Fitting a nanobody to the helices and strand edge of an ABM domain

The site on this ABM domain-containing protein posed a mixed chemical problem. Helices presented hydrophobic side chains with charged residues nearby, while a neighbouring loop and strand exposed backbone groups that could take hydrogen bonds. A binder had to cover the greasy surface without leaving polar groups stranded. All structures and binding changes here come from a prediction model's assessment of each interface, not from measurement.

Target sequence: MNNIYVTMAVLKAKEGKREKLLEELLKLIDPTRSEDGCLEYILFENKTENNTFYMREAFKDLNAFKMHGATTHFKNFAVQIDELMSEPIQLIELAQVSH

Starting nanobody, numbered sequentially along the chain: EVQLVESGGGLVQPGGSLRLSCAASGFTLDDYAMAWYRQAPGKGRELVAGILLIDYTYYADSVKGRFTISRDNAKNTLYLQMNSLRPEDTAVYYCAAANSLVSFEVSSFDYWGQGTLVTVSS

Folding the sequences together gives this model.
């Protein structure tokens, strides 16, 4: 698998929306990990910047990542983003440099 | 070579509509994060709307409910439908592309069109 697609998603909650954003992000975990192309899906919160979350993600390839975006569970999350987040999702594409 | 060419700008009265097009060549638009930015006189470029590979769309608060970003992969073209236009929407509108799923910050975009002017006035 030389084309593993790795990202770190950054999600920043609006003031007063941290708990709801966390709740909705947790709903994504099990369904996303059940996708055939998902290799890694792990949620973190920034310890010193409250309301900032990181999703470390790995998919078999770019097409698997695109299929993740088409899932019902992601679409259900995405329709809520404007009400929960202070800015758009930031996606940081990563290249593996250690093997 | 990668190229983005905007069209569809013009003069329109408040309350009017325009549809901007951004024809892409040299790459498959579906593999890129795409965005519309605008720049009013004396201002920096500001994000208007964006669309990621995963079909997540984003809109600036000032345009929500009035503007719609979309793409037609068969025509390799990005669109911005602008309805209920206001004088504060007057700006040069730019199409932008990034070869990664980075944030919608200006520095994240590698390719830019030349811009198309939208003027909203009586």
């Amino acid at each position: 698998m030389n084309n593993i697609y790795v990202t770190m998603a950054v999600l920043k909650a609006k003031e007063g929306k941290r708990e709801k954003l966390l709740e909705e992000l947790l709903k994504l975990i099990d369904p996303t990990r059940s996708e055939d192309g998902c290799l890694e899906y792990i949620l973190f919160e920034n310890k010193t910047e409250n309301n900032t979350f990181y999703m470390r993600e790995a998919f078999k390839d770019l097409n698997a990542f695109k299929m993740h975006g088409a899932t019902t569970h992601f679409k259900n999350f995405a329709v809520q983003i404007d009400e929960l987040m202070s800015e758009p999702i930031q996606l940081i594409e990563l290249a593996q440099v250690s093997h | 070579e990668v190229q983005l060419v905007e069209s569809g700008g013009g003069l329109v009265q408040p309350g009017g509509s325009l549809r901007l097009s951004c024809a892409a060549s040299g790459f498959t638009l579906d593999d890129y994060a795409m965005a519309w930015y605008r720049q009013a006189p004396g201002k920096g470029r500001e994000l208007v709307a964006g669309i990621l590979l995963i079909d997540y769309t984003y809109y600036a608060d000032s345009v929500k409910g009035r503007f719609t970003i979309s793409r037609d992969n068969a025509k390799n073209t990005l669109y911005l439908q602008m309805n209920s236009l206001r004088p504060e929407d007057t700006a040069v509108y730019y199409c932008a592309a990034a070869n990664s799923l980075v944030s919608f910050e200006v520095s994240s975009f590698d390719y830019w069109g030349q811009g198309t002017l939208v003027t909203v006035s009586s």

In the starting design, the first incumbent, CDR1 residues D30 and D31 formed salt bridges with target K66, and framework K64 paired with target D82. In CDR2, I54 lay against target F65, G69 and F74, Y56 against target I81, P88 and I89, and Y58 against target P88. CDR3 followed the strand, with V102 hydrogen-bonded to target L91, backbone to backbone. Every mutation below is in the nanobody.

Trial 1, D31I+I54Y+V102G, sent computed binding sharply down. The model could not place the variant reliably, so there were no new contacts to read. Removing a charge beside target K66, crowding the helical patch and loosening the CDR3 backbone with glycine could each have contributed.

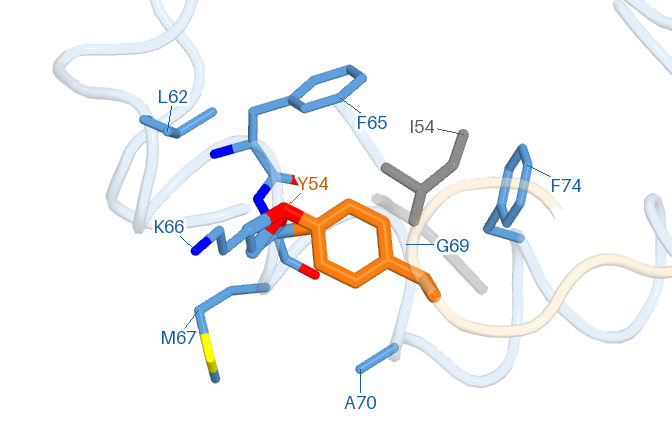
I54Y near target F65, G69 and F74, with the old side chain in gray, the new one in orange and target residues in blue. Dashes in these pictures mark polar contacts in a single prediction; the text counts only contacts that most of the models share.

Trial 2 made D30E, and predicted binding stayed about level. The longer acid kept the salt bridge to target K66 but lost a backbone hydrogen bond to it. Either carboxylate apparently served here, and the incumbent was retained.

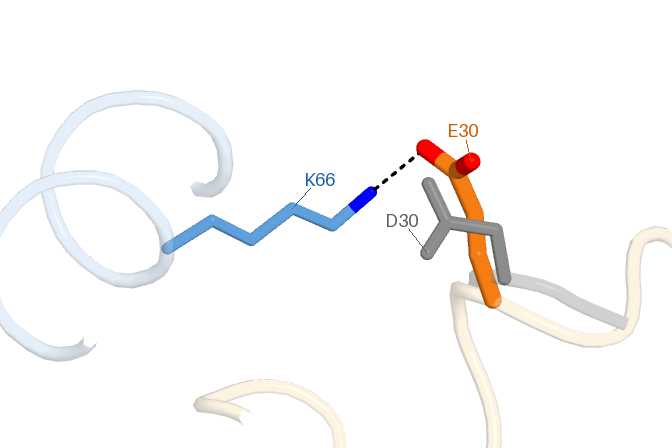
D30E beside target K66.

In trial 3, L101S+F104W gave a large predicted gain and became the incumbent. In CDR3, L101 had only grazed target L91, I92 and E93, whereas serine hydrogen-bonded to the E93 backbone. Tryptophan kept phenylalanine's contact with target P88 and added a hydrogen bond to the target I89 backbone. CDR2 also engaged further, L52 with target I89, L53 with target F65 and D55 with the target G69 backbone, although D30 lost its backbone bond and S103 its packing. Both new side chains offered polar groups to the target's main chain, a plausible source of the gain, but their shares could not be separated.

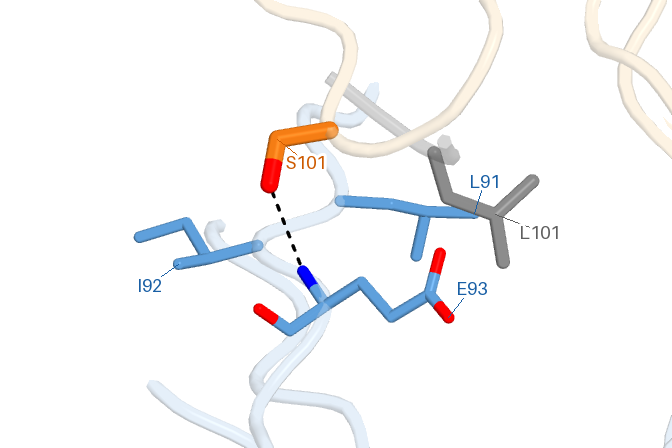
L101S beside target L91, I92 and E93, with the old binder laid onto the new pose.

Trial 4, S103T, was computed to be favorable and was carried forward. Serine had scarcely reached target Q90, while threonine rested against it. The extra methyl group probably filled a small gap along the strand.

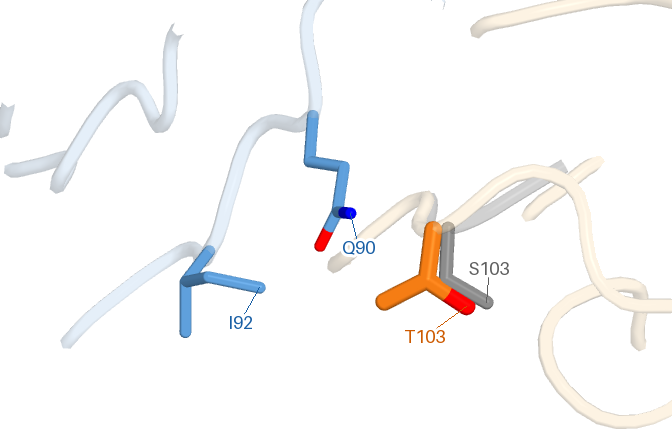
S103T with target Q90 and I92.

With W104Y in trial 5, computed binding went down. Tyrosine preserved the contact with target P88 and the hydrogen bond to the target I89 backbone, and even added packing against target I89 and Q90. Elsewhere, however, L52 came away from target I89, and D55 lost its backbone bond to target G69 and its packing with target K75. The larger indole may have supported a pose that suited CDR2 better. W104 stayed.

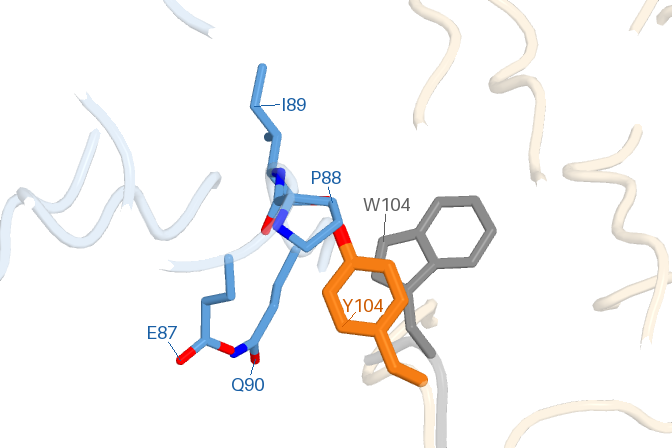
W104Y beside target P88, I89 and Q90.

Trial 6, L52R+I54Y+D55G, was far less likely to bind, by the model. In the incumbent, L52 covered target I89 and L91, I54 sat on the helical patch, and D55 formed a salt bridge with target K75. No dependable complex emerged for the variant, so a charge on hydrophobic surface, an oversized ring and a missing ion pair remained only candidate explanations.

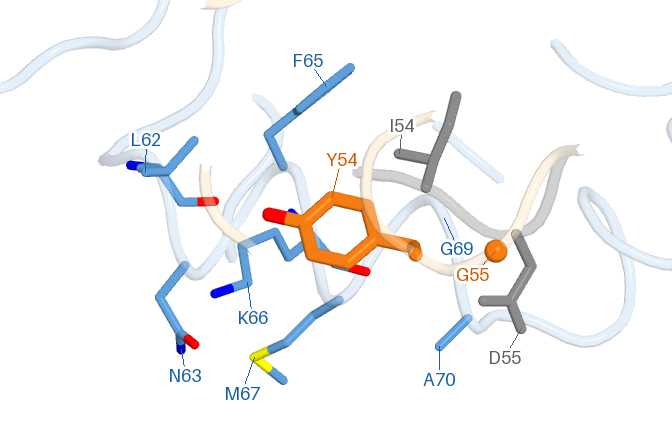
I54Y and D55G near target F65, K66 and G69, with the variant laid onto the earlier design's pose.

Trial 7 combined D55Y+S101R+V102S, for a large predicted loss. It removed the acid that had paired with target K75, the hydroxyl that had bonded to target E93 and the valine side chain at the backbone link to target L91. The resulting pose was too uncertain to show which mattered.

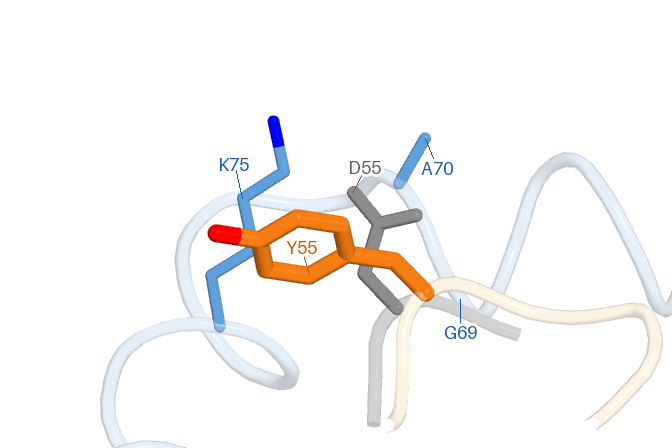
D55Y with target G69, A70 and K75.

Trial 8, D30E+L53P+T103N, produced a better predicted binder, which took over as the incumbent. E30 maintained the salt bridge to target K66, and N103 lay against target Q90 as threonine had. Proline shifted the contact at position 53 from target F65 to K66, while D55 gave up its backbone bond to target G69 and its packing with target K75. These contacts did not readily explain the gain. D30E had been neutral alone, which pointed toward the other mutations, perhaps through proline stiffening CDR2.

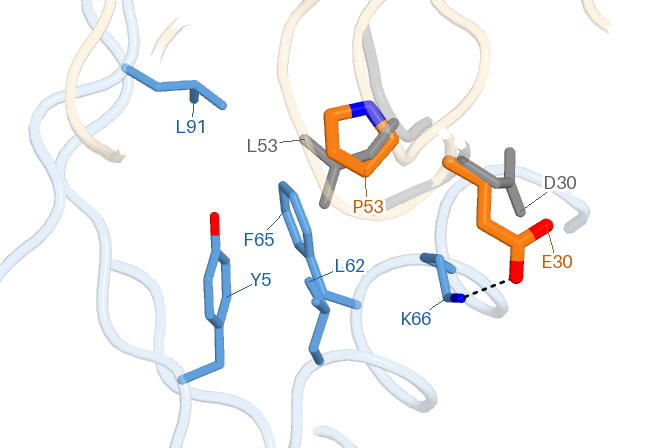
L53P and D30E near target L62, F65 and K66.

In trial 9, I54L+Y56F+Y58F lowered computed binding steeply. L54 still covered the helical patch and F58 still met target P88. F56, lacking the hydroxyl, lost tyrosine's hydrogen bond to the target I89 backbone and traded target P88 for F77 and A78. D31 also left target L62, and P53 left target K66. The missing hydrogen bond was a reasonable suspect, though it was not tested alone.

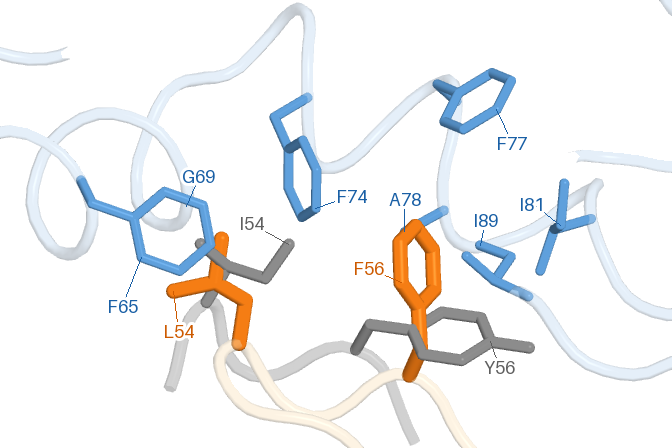
Y56F and I54L among target F65, F74, F77, I81 and I89.

Trial 10, P53L+I54E+A98S, was computed to be strongly unfavorable. Glutamate found no stable contact, and L53 took over target F65, G69 and F74 from position 54, leaving proline's place by target K66. The loop seemed to have rearranged to avoid burying a charge on that nonpolar surface. Position 98 made no lasting contact as either alanine or serine.

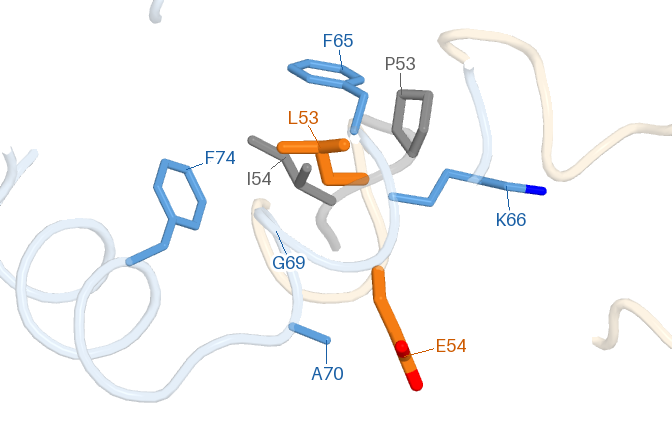
I54E and P53L near target F65, G69 and F74, with the old binder laid onto the new pose.

Trial 11 made L52I, giving a poorer predicted binder. Leucine had spanned target I89 and L91, but isoleucine reached only L91. Since the two are the same size and similarly hydrophobic, shape was the likely cause: isoleucine branches closer to the backbone.

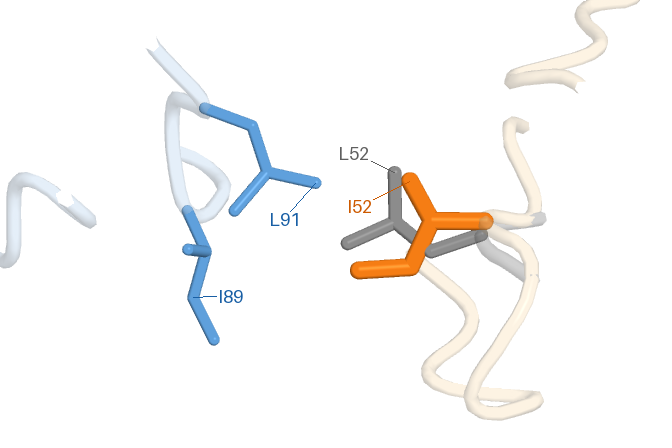
L52I beside target I89 and L91.

In trial 12, L52W+V102M brought a large predicted loss. W52 still touched target I89 and L91, and M102 kept the backbone bond to target L91 while adding packing there. Around them, I54 replaced P53 against target K66, Y56 lost target P88 and S101 lost target I92. The added bulk may have pushed these neighbours out of position.

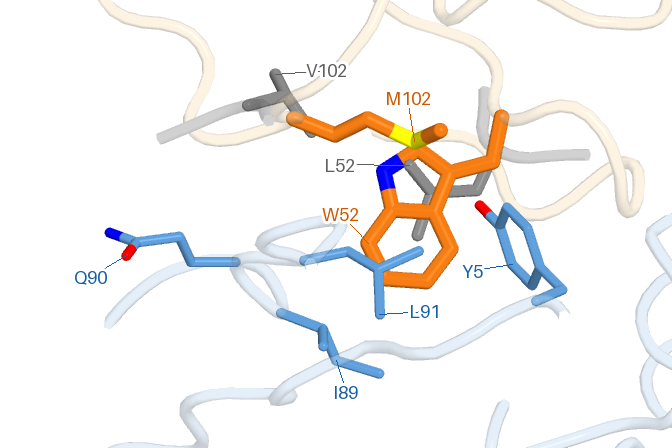
L52W and V102M with target I89, Q90 and L91.

Trial 13, L52W+Y56L, left the nanobody much less likely to bind, by the model. W52 added to leucine's contacts, reaching target P88 and bonding to the target I89 backbone. L56, though, retained only target I81, giving up tyrosine's packing with target F74, P88 and I89 and its hydrogen bond. Tryptophan apparently could not substitute for a ring that linked helix to loop, and may have carried a cost of its own.

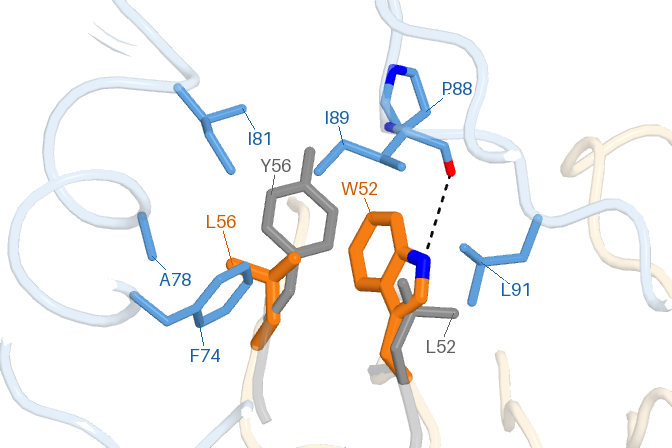
Y56L and L52W among target F74, I81, P88, I89 and L91.

With L52V+W104I in trial 14, computed binding fell a long way. The shorter V52 lost target I89 and merely brushed target L91. I104 touched target P88 and Q90 but could not make the indole's hydrogen bond. The bonds from S101 to target E93 and from V102 to target L91 also disappeared, suggesting that the smaller side chains let CDR3 slip on the strand.

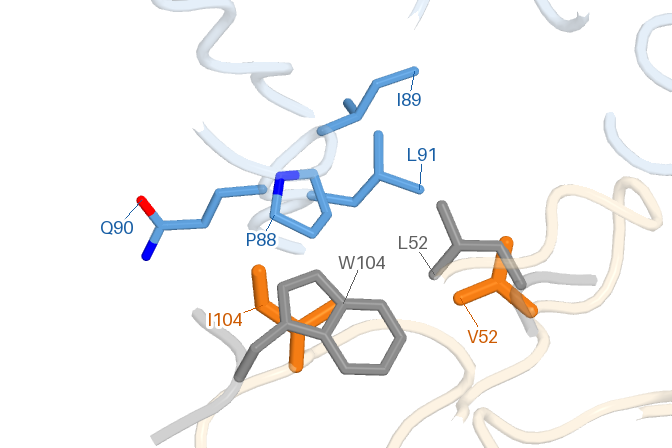
W104I and L52V beside target P88, I89, Q90 and L91.

Trial 15, S101R, registered a predicted loss. Serine had nestled against target I92 and bonded to the target E93 backbone, whereas arginine only skimmed target L91 and I92. A new backbone bond from binder S100 to target E93 did not make up the difference. A short hydroxyl probably suited this close approach better than a long side chain, consistent with the loose fit of the original leucine.

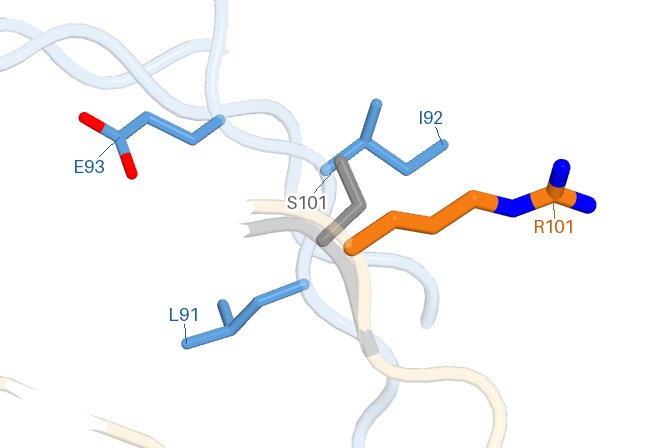
S101R with target L91, I92 and E93.

Trial 16, I54F+S101F+W104V, was a much poorer predicted binder. F54 kept the helical patch and extended to target L91, while L52 lost that residue and Y56 lost target F74, as if displaced by the ring. F101 lay against target Y5 and E93 without serine's hydrogen bond, and V104 hardly reached target P88 and I89. Crowding in CDR2 and lost hydrogen bonds in CDR3 may both have counted.

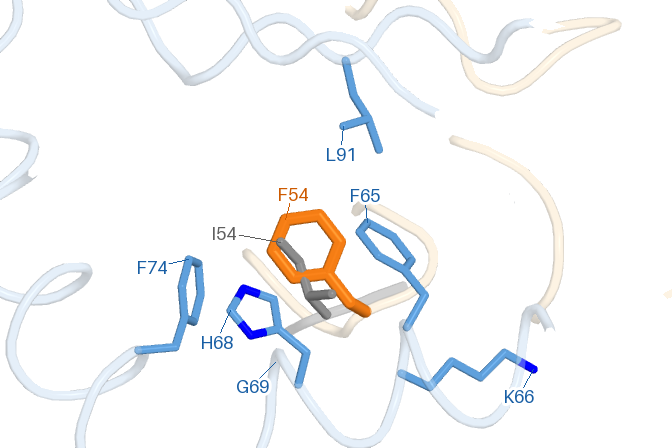
I54F among target F65, G69, F74 and L91.

The best design was therefore the incumbent from trial 8. It differed from the start by D30E+L53P+L101S+S103N+F104W and was a far better predicted binder, with a confidently modelled interface.

Final sequence: EVQLVESGGGLVQPGGSLRLSCAASGFTLEDYAMAWYRQAPGKGRELVAGILPIDYTYYADSVKGRFTISRDNAKNTLYLQMNSLRPEDTAVYYCAAANSSVNWEVSSFDYWGQGTLVTVSS

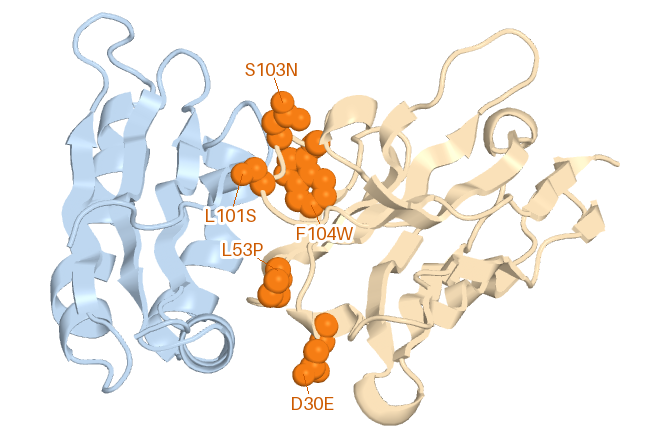
The whole final complex, with the target in pale blue, the binder in pale orange and side chains that differ from the start as orange spheres.

Overall, the predictions favored a binder that satisfied the target's exposed backbone while fitting closely over its hydrophobic surface. Along the loop and strand, that meant a small hydroxyl at binder position 101 for target E93, the V102 backbone paired with target L91, and hydrogen-bonding aromatics, Y56 and W104, at target P88 and I89. For the hydrophobic surface it meant medium aliphatic side chains, with L52 across target I89 and L91, and I54 on target F65, G69 and F74. At the rim, the favored design had acids at binder positions 30 and 31 and proline at 53 around target K66, and either threonine or asparagine at 103 served against target Q90.

The clearest things to avoid, each a predicted loss by itself, were isoleucine at 52, arginine at 101 and tyrosine in place of W104. The predictions also went against charge or aromatic bulk at 52 and 54, removal of the Y56 hydroxyl and small aliphatic residues at 104, although that evidence came only from combined mutations.